Nanobody side chains at the surface of a DUF3006 protein

A proline at the end of a strand, just ahead of a short helix, is the landmark of this site on the DUF3006 domain-containing protein from a Bacillota bacterium. The site also includes valines, leucines and tyrosines, along with several charged residues. Nobody has made or assayed these binders, so every structure and binding outcome here is computed.

Target sequence: MYYSFEHFEKDTAVLEDDEENRVLVPRALLPSEVKTGDVFTREGKAYRFAPQETERRREAVRRLQQKLRKRK

Starting nanobody (VHH): QVQLVETGGGSVQAGDSLTLSCAASERLDDFVVIGWYRQVPGKEREPVAALVIENGRTNYADSVEGRFTISRDNAKNTMYLRMSSLKPEDTAVYYCAAIDLDDRGVITYYWGQGTQVTVSS

Predicted starting complex, target first:
């Protein structure tokens, strides 16, 4: 299960899982430099950055945006 | 029922050092984050320092980085905030905090009662 970082709300980080559910975690549990779209896995109570899945998803978004621009 | 009790607050002069302690009624390893917050009357409680239990990573507010250090002693179920080079701007009520995240994803904050730190110029 992958979790994508969306944004912070005060002391809470808002993530989205692969089923489009919102998942809340304490802000301090994530790195302070986290950016929207950074992808994590959960191991017990820890969230670990997944750099390969992050890049894979960012590339997929770039390709979709290119396709939408070519459509009228 | 988690209880957190702060000690070590008081009045000091600018440039002094002070160490706050926070004893927990449960093992610190049962939480995901422990930390310190502070509050000046009329303002919101703000984070000062945090420690992630699983890997020991620490975070500090910019205003205290390099001057304050969070640490813990698991054998005593106690966390600490070592404050050096204190400034009048550090005057506040300091609260220790422990944060749990259960298997269902519910976040719970536990707070101490607060201890006053006053720094005179």
């Amino acid at each position: 299960m992958y979790y994508s970082f969306e944004h912070f709300e005060k002391d809470t980080a808002v993530l989205e899982d692969d089923e489009e559910n919102r998942v809340l975690v304490p802000r301090a549990l994530l790195p302070s430099e986290v950016k929207t779209g950074d992808v994590f896995t959960r191991e017990g109570k820890a969230y670990r950055f997944a750099p390969q899945e992050t890049e894979r998803r960012r590339e997929a978004v770039r390709r979709l945006q290119q396709k939408l621009r070519k459509r009228k | 029922q988690v209880q957190l009790v702060e000690t070590g607050g008081g009045s000091v002069q600018a440039g002094d050092s002070l160490t706050l302690s926070c004893a927990a009624s449960e093992r610190l390893d049962d939480f995901v984050v422990i930390g310190w917050y502070r509050q000046v009357p009329g303002k919101e409680r703000e984070p000062v320092a945090a420690l992630v239990i699983e890997n020991g990573r620490t975070n500090y507010a910019d205003s205290v980085e390099g001057r304050f250090t969070i640490s813990r002693d698991n054998a005593k179920n106690t966390m600490y905030l070592r404050m050096s080079s204190l400034k009048p701007e550090d005057t506040a009520v300091y609260y220790c905090a422990a944060i749990d995240l259960d298997d269902r994803g519910v976040i719970t904050y536990y707070w101490g009662q607060g201890t006053q730190v006053t720094v005179s110029s």

Numbering runs sequentially along each chain, with no antibody scheme. In the starting model, the binder's CDR3 lies against the target strand from Leu24 to Pro26. CDR1 and CDR2 meet the target's helical Ala28 and Leu29, and also reach the stretch from Lys45 to Arg48.

The first variant is Y109K in CDR3, where the tyrosine only grazes target Asp11. The swap may leave the binder about as potent as the starting design. Lys109 forms a salt bridge with Asp11, while binder Glu54 loses its packing against target Ala46. An exposed ion pair often earns little in water, which could explain the lack of gain. The swap is not kept.

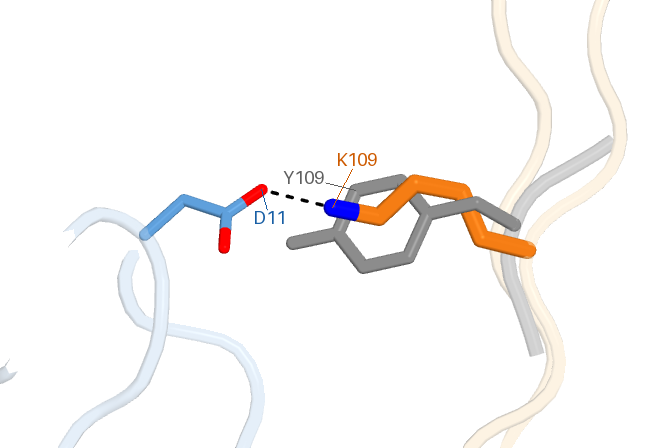
Y109K beside target Asp11, with the old side chain in gray, the new one in orange and the target in blue. In every panel, a dashed line is a polar contact in that particular model; the discussion ignores those that don't recur across predictions.

V52L lengthens a CDR2 valine that rests on target Leu29. It is expected to leave binding roughly as is. Leu52 only brushes target Ala28 and Leu29, and contacts shift elsewhere. Binder Pro47, Leu101 and Asp103 pick up target Asp11, Lys45 and Arg42, respectively, while binder Glu54, Arg57 and Leu101 let go of target Ala46, Leu29 and Pro26. The gains and losses plausibly cancel, and valine stays.

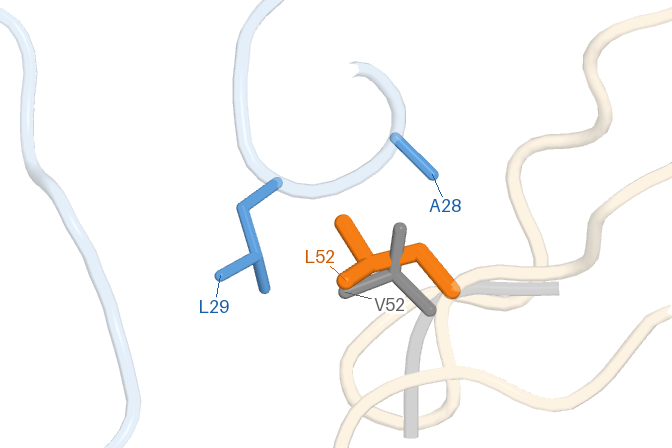
V52L with target Ala28 and Leu29.

D30Y replaces a CDR1 aspartate in marginal contact with target Lys45. If it is applied, binding is predicted to stay flat. Tyr30 makes a backbone hydrogen bond with Lys45, but the ring finds no steady packing, so its extra surface seems to go unused.

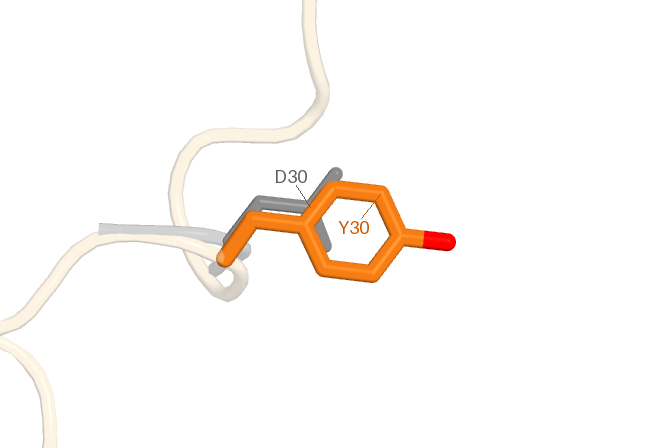
D30Y, with no target residue near enough to draw.

I99T changes a CDR3 isoleucine that sits against target Pro26. In the prediction, the binder is about equally potent. Thr99 still sits against the proline, which suggests that a smaller beta-branched side chain can do the same job.

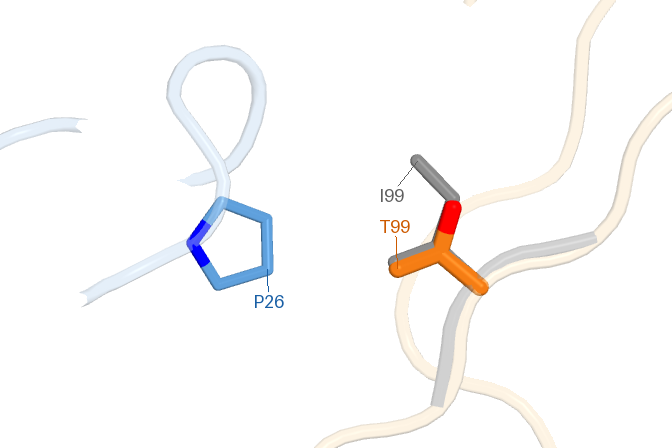
I99T next to target Pro26.

I107Y puts an aromatic ring in CDR3, where isoleucine lies along target Leu24, Val25 and Pro26. Binding is expected to remain much the same. Tyr107 gives up Leu24, keeps Val25 and Pro26, reaches target Leu29 and Tyr47, and hydrogen-bonds to the backbone of target Lys45. Binder Leu101 trades target Pro26 for Lys45, and binder Glu54 comes off target Ala46. This looks like an exchange of comparable packing, and it is not carried forward.

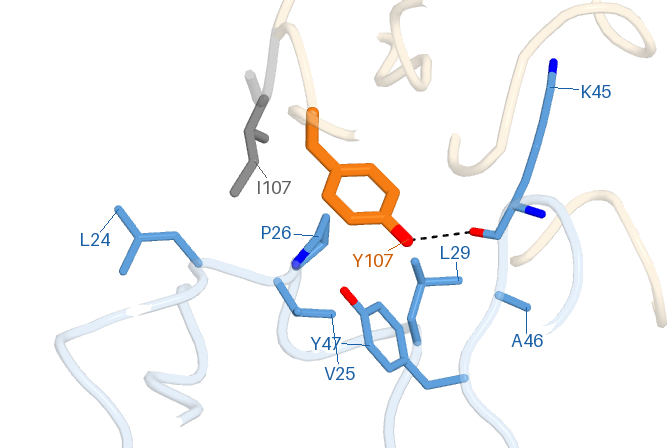
I107Y among target Leu24, Val25, Pro26, Leu29, Lys45 and Tyr47.

V32G removes a CDR1 side chain that leans on target Leu29 and Lys45. With this swap, predicted binding goes down. The complex is too uncertain to read new contacts from. Glycine presumably gives up the valine's nonpolar packing, and it may also loosen the loop.

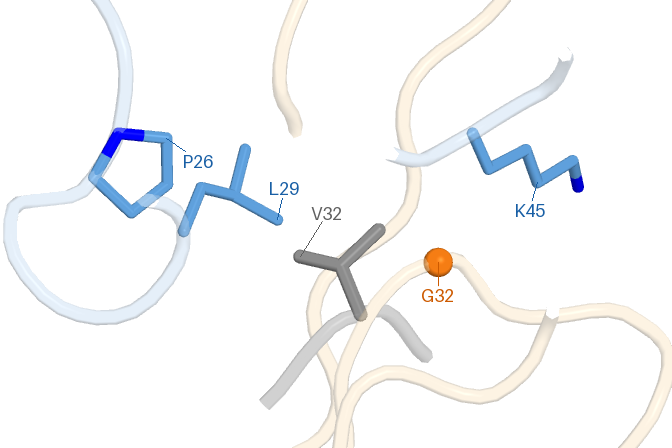
V32G with target Pro26, Leu29 and Lys45.

R57P replaces a CDR2 arginine that hydrogen-bonds to the backbone of target Ala28 and Leu29. The modelled potency is about that of the best design so far, still the starting one. Pro57 has no lasting contact with the target, and binder Glu54 loses its salt bridge to target Arg48. Nothing obvious compensates, so these polar contacts may contribute little on balance.

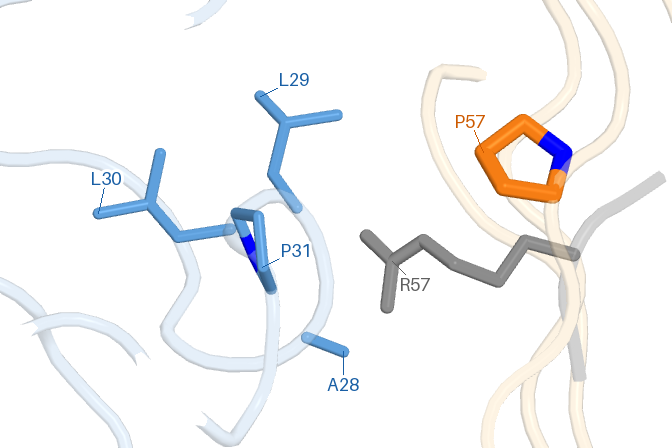
R57P beside target Ala28, Leu29, Leu30 and Pro31.

V33S alters the CDR1 valine resting on target Ala28. It is expected to weaken binding. No reliable bound arrangement emerges, but a reasonable guess is that serine is too small and polar to replace the branched valine against the helix.

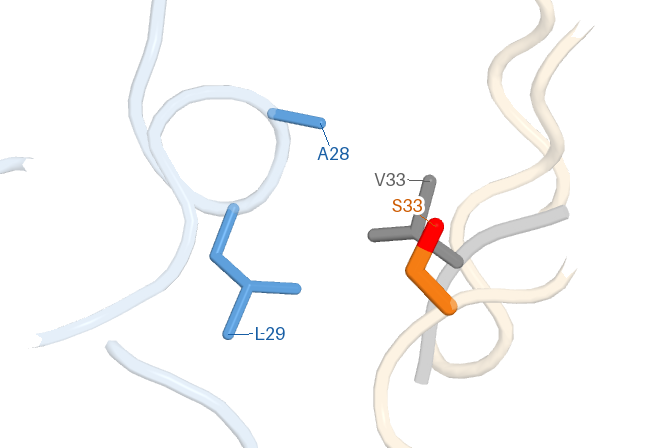
V33S with target Ala28 and Leu29.

V33T puts threonine in place of that same valine on target Ala28. If it is applied, computed binding stays level. Thr33 keeps the Ala28 contact, while binder Arg57 loses its hydrogen bond to that residue's backbone and settles against target Pro31. Threonine has a hydroxyl like serine but a shape like valine, so shape appears to matter more here than strict hydrophobicity. Valine is retained.

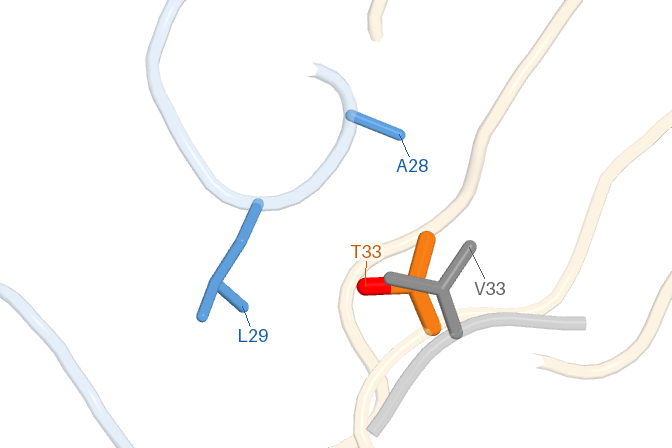
V33T with target Ala28 and Leu29.

V33G takes away altogether the side chain that meets target Ala28. This may render the binder less potent than the best design so far. The model cannot place the binder with confidence. Taken with serine and threonine, the result suggests that this position needs enough bulk to meet the helix.

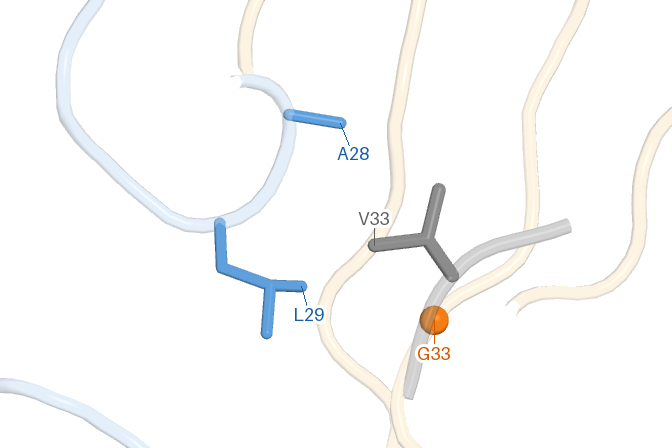
V33G near target Ala28 and Leu29.

I34V shortens the next CDR1 residue, which has no consistent contact with the target. It is expected to leave binding essentially unchanged. Val34 makes no consistent contact either, and a conservative change outside the interface probably gives the target little to respond to.

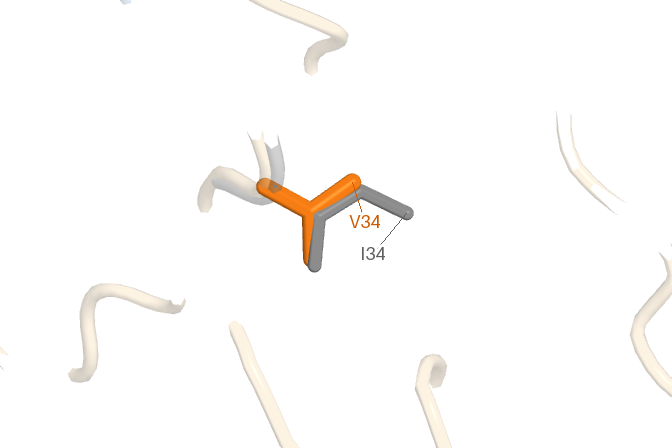
I34V, with no target residue within drawing range.

D30N neutralizes the binder aspartate that skims target Lys45. With it in place, binding is predicted to hold steady. Asn30 skims the lysine in the same way. Since both asparagine and tyrosine are tolerated, the negative charge here seems dispensable.

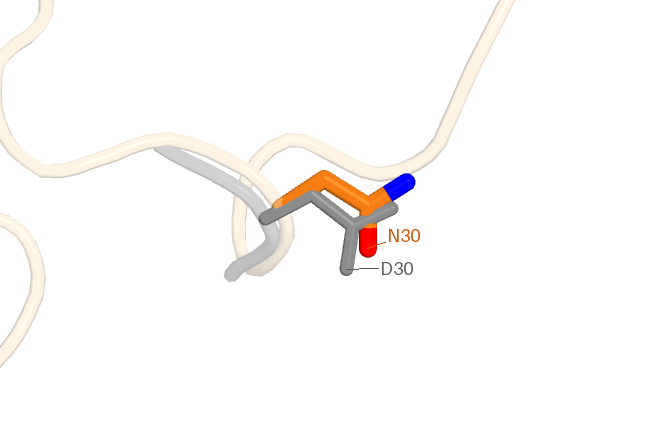
D30N, with no target residue close enough to show.

I99Y brings a large ring to the position where binder Ile99 meets target Pro26. It may make the binder less potent. There is no trustworthy pose to inspect. Given that threonine is tolerated, the likely trouble is that tyrosine crowds a space suited to a compact side chain.

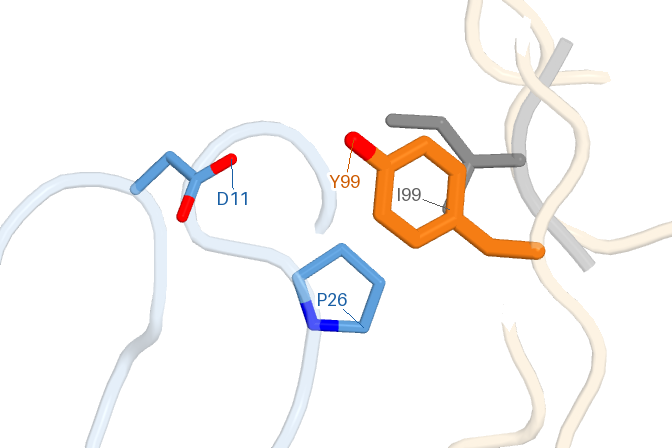
I99Y with target Asp11 and Pro26.

I107E introduces a charge where the binder's isoleucine covers target Leu24, Val25 and Pro26. It is expected to weaken binding greatly. The prediction settles on no dependable complex. A carboxylate on this nonpolar strand would probably shed water without finding a partner, whereas isoleucine and tyrosine both offer it hydrophobic surface.

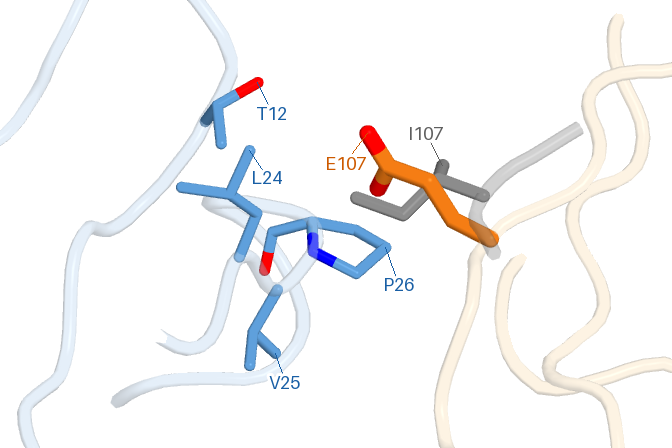
I107E with target Thr12, Leu24, Val25 and Pro26.

V33Y enlarges the binder side chain that touches target Ala28. If it is applied, predicted binding drops. The binder's placement becomes uncertain, perhaps because the ring cannot fit against the helix. Position 33 would then have an upper size limit as well as a lower one.

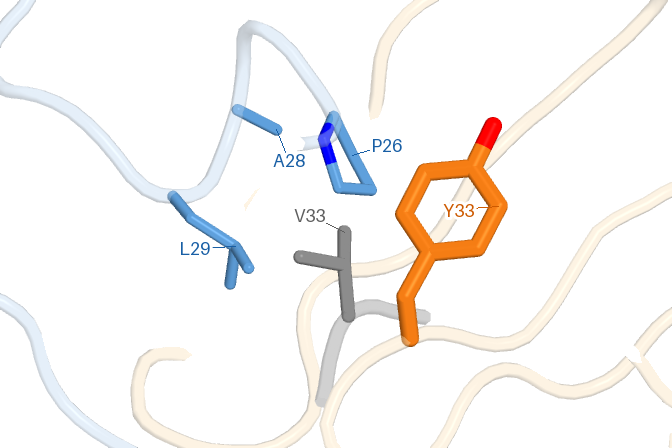
V33Y with target Pro26, Ala28 and Leu29.

E54W replaces the CDR2 glutamate that lies against target Ala46 and forms a salt bridge with target Arg48. It is predicted to render the binder far more potent than the starting design. Trp54 keeps the Ala46 contact and packs against Arg48, and binder Leu101 gains contact with target Val25. An indole can cover both an alanine methyl and the long arm and flat head of an arginine, which is probably worth more than the ion pair. That fits R57P, where the same salt bridge disappears with no evident cost. The E54W variant becomes the best design so far.

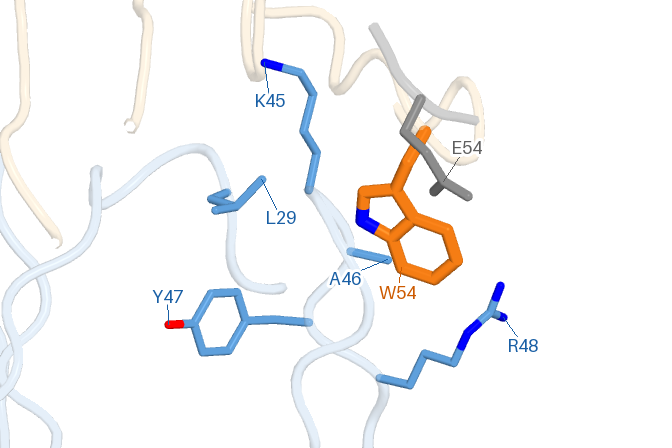
E54W with target Leu29, Lys45, Ala46, Tyr47 and Arg48.

G105F, made on top of E54W, adds a side chain at a CDR3 glycine that scarcely reaches target Leu24. It is expected to improve binding. Phe105 nestles among target Tyr3, Val23, Val25, Arg42 and Tyr47. Binder Trp54 also gains target Lys45, and binder Leu101 gains target Tyr47. The ring likely buries a largely hydrophobic patch across the target's strands that glycine cannot cover. This swap is carried forward too.

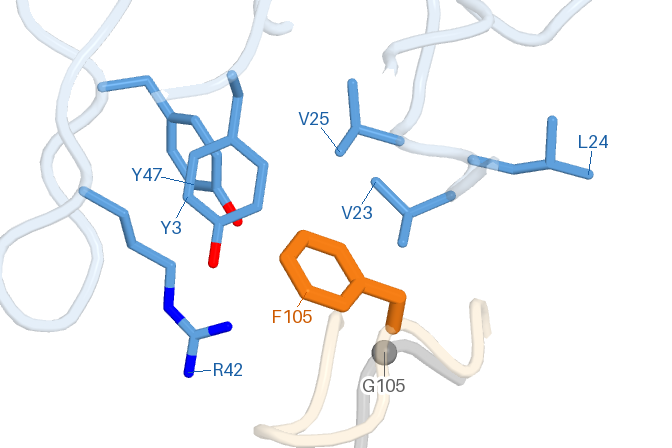
G105F among target Tyr3, Val23, Leu24, Val25, Arg42 and Tyr47.

V33Y is now applied to E54W/G105F, in which the valine contacts both Ala28 and Leu29 of the target. With this swap, computed binding falls sharply relative to the best design so far. Again no convincing pose is found. The added aromatic packing elsewhere apparently does not make up for an oversized residue against the helix.

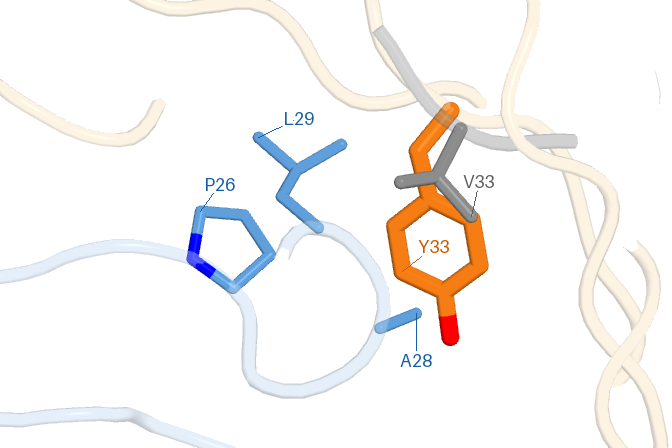
V33Y shown with target Pro26, Ala28 and Leu29.

F31D, also on E54W/G105F, replaces a CDR1 phenylalanine that only lightly touches target Lys45. It may leave the binder far less potent. The bound geometry is unresolved, and so faint an original contact does not explain the loss. The ring might support the shape of CDR1, but that is conjecture.

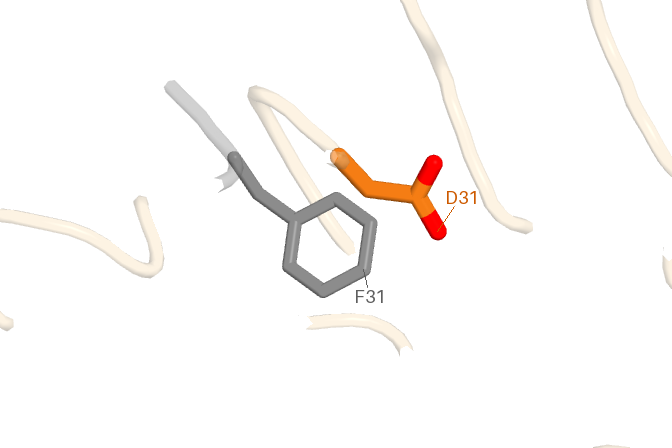
F31D, with no target residue near enough to appear.

The best design overall is E54W/G105F. It is predicted to bind far better than the start, with moderate confidence in the modelled interface.

Final sequence: QVQLVETGGGSVQAGDSLTLSCAASERLDDFVVIGWYRQVPGKEREPVAALVIWNGRTNYADSVEGRFTISRDNAKNTMYLRMSSLKPEDTAVYYCAAIDLDDRFVITYYWGQGTQVTVSS

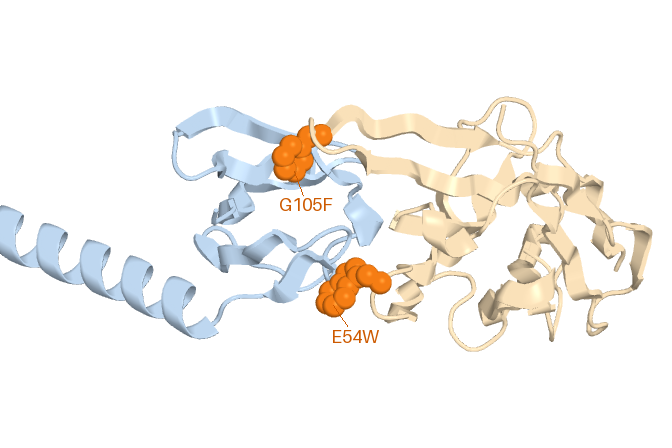
The whole final complex, with the target in pale blue, the binder in pale orange and the side chains changed by E54W/G105F as orange spheres.

For this target, the predictions favor aromatic packing added around a compact, mostly nonpolar center. Tryptophan at binder position 54 covers target Lys45 through Arg48, and phenylalanine at binder position 105 covers the patch around target Val23, Val25 and Tyr47. Binder position 107 does well with isoleucine or tyrosine over target Val25 and Pro26, which binder Leu101 also contacts.

Against the target's proline and helix, the predictions favor modest, branched side chains on the binder: valine at 32, valine or threonine at 33, and isoleucine or threonine at 99. Either valine or leucine serves at 52. The polar contacts at binder positions 30, 57 and 109 appear to matter little. The final model also pairs binder Glu44 with target Lys10 and binder Asp103 with target Arg42, but no variant tests those salt bridges.

The binder changes that the predictions argue against are glycine at 32 or 33, serine at 33, a ring as bulky as tyrosine at 33 or 99, and an acidic residue at 107 or in place of Phe31.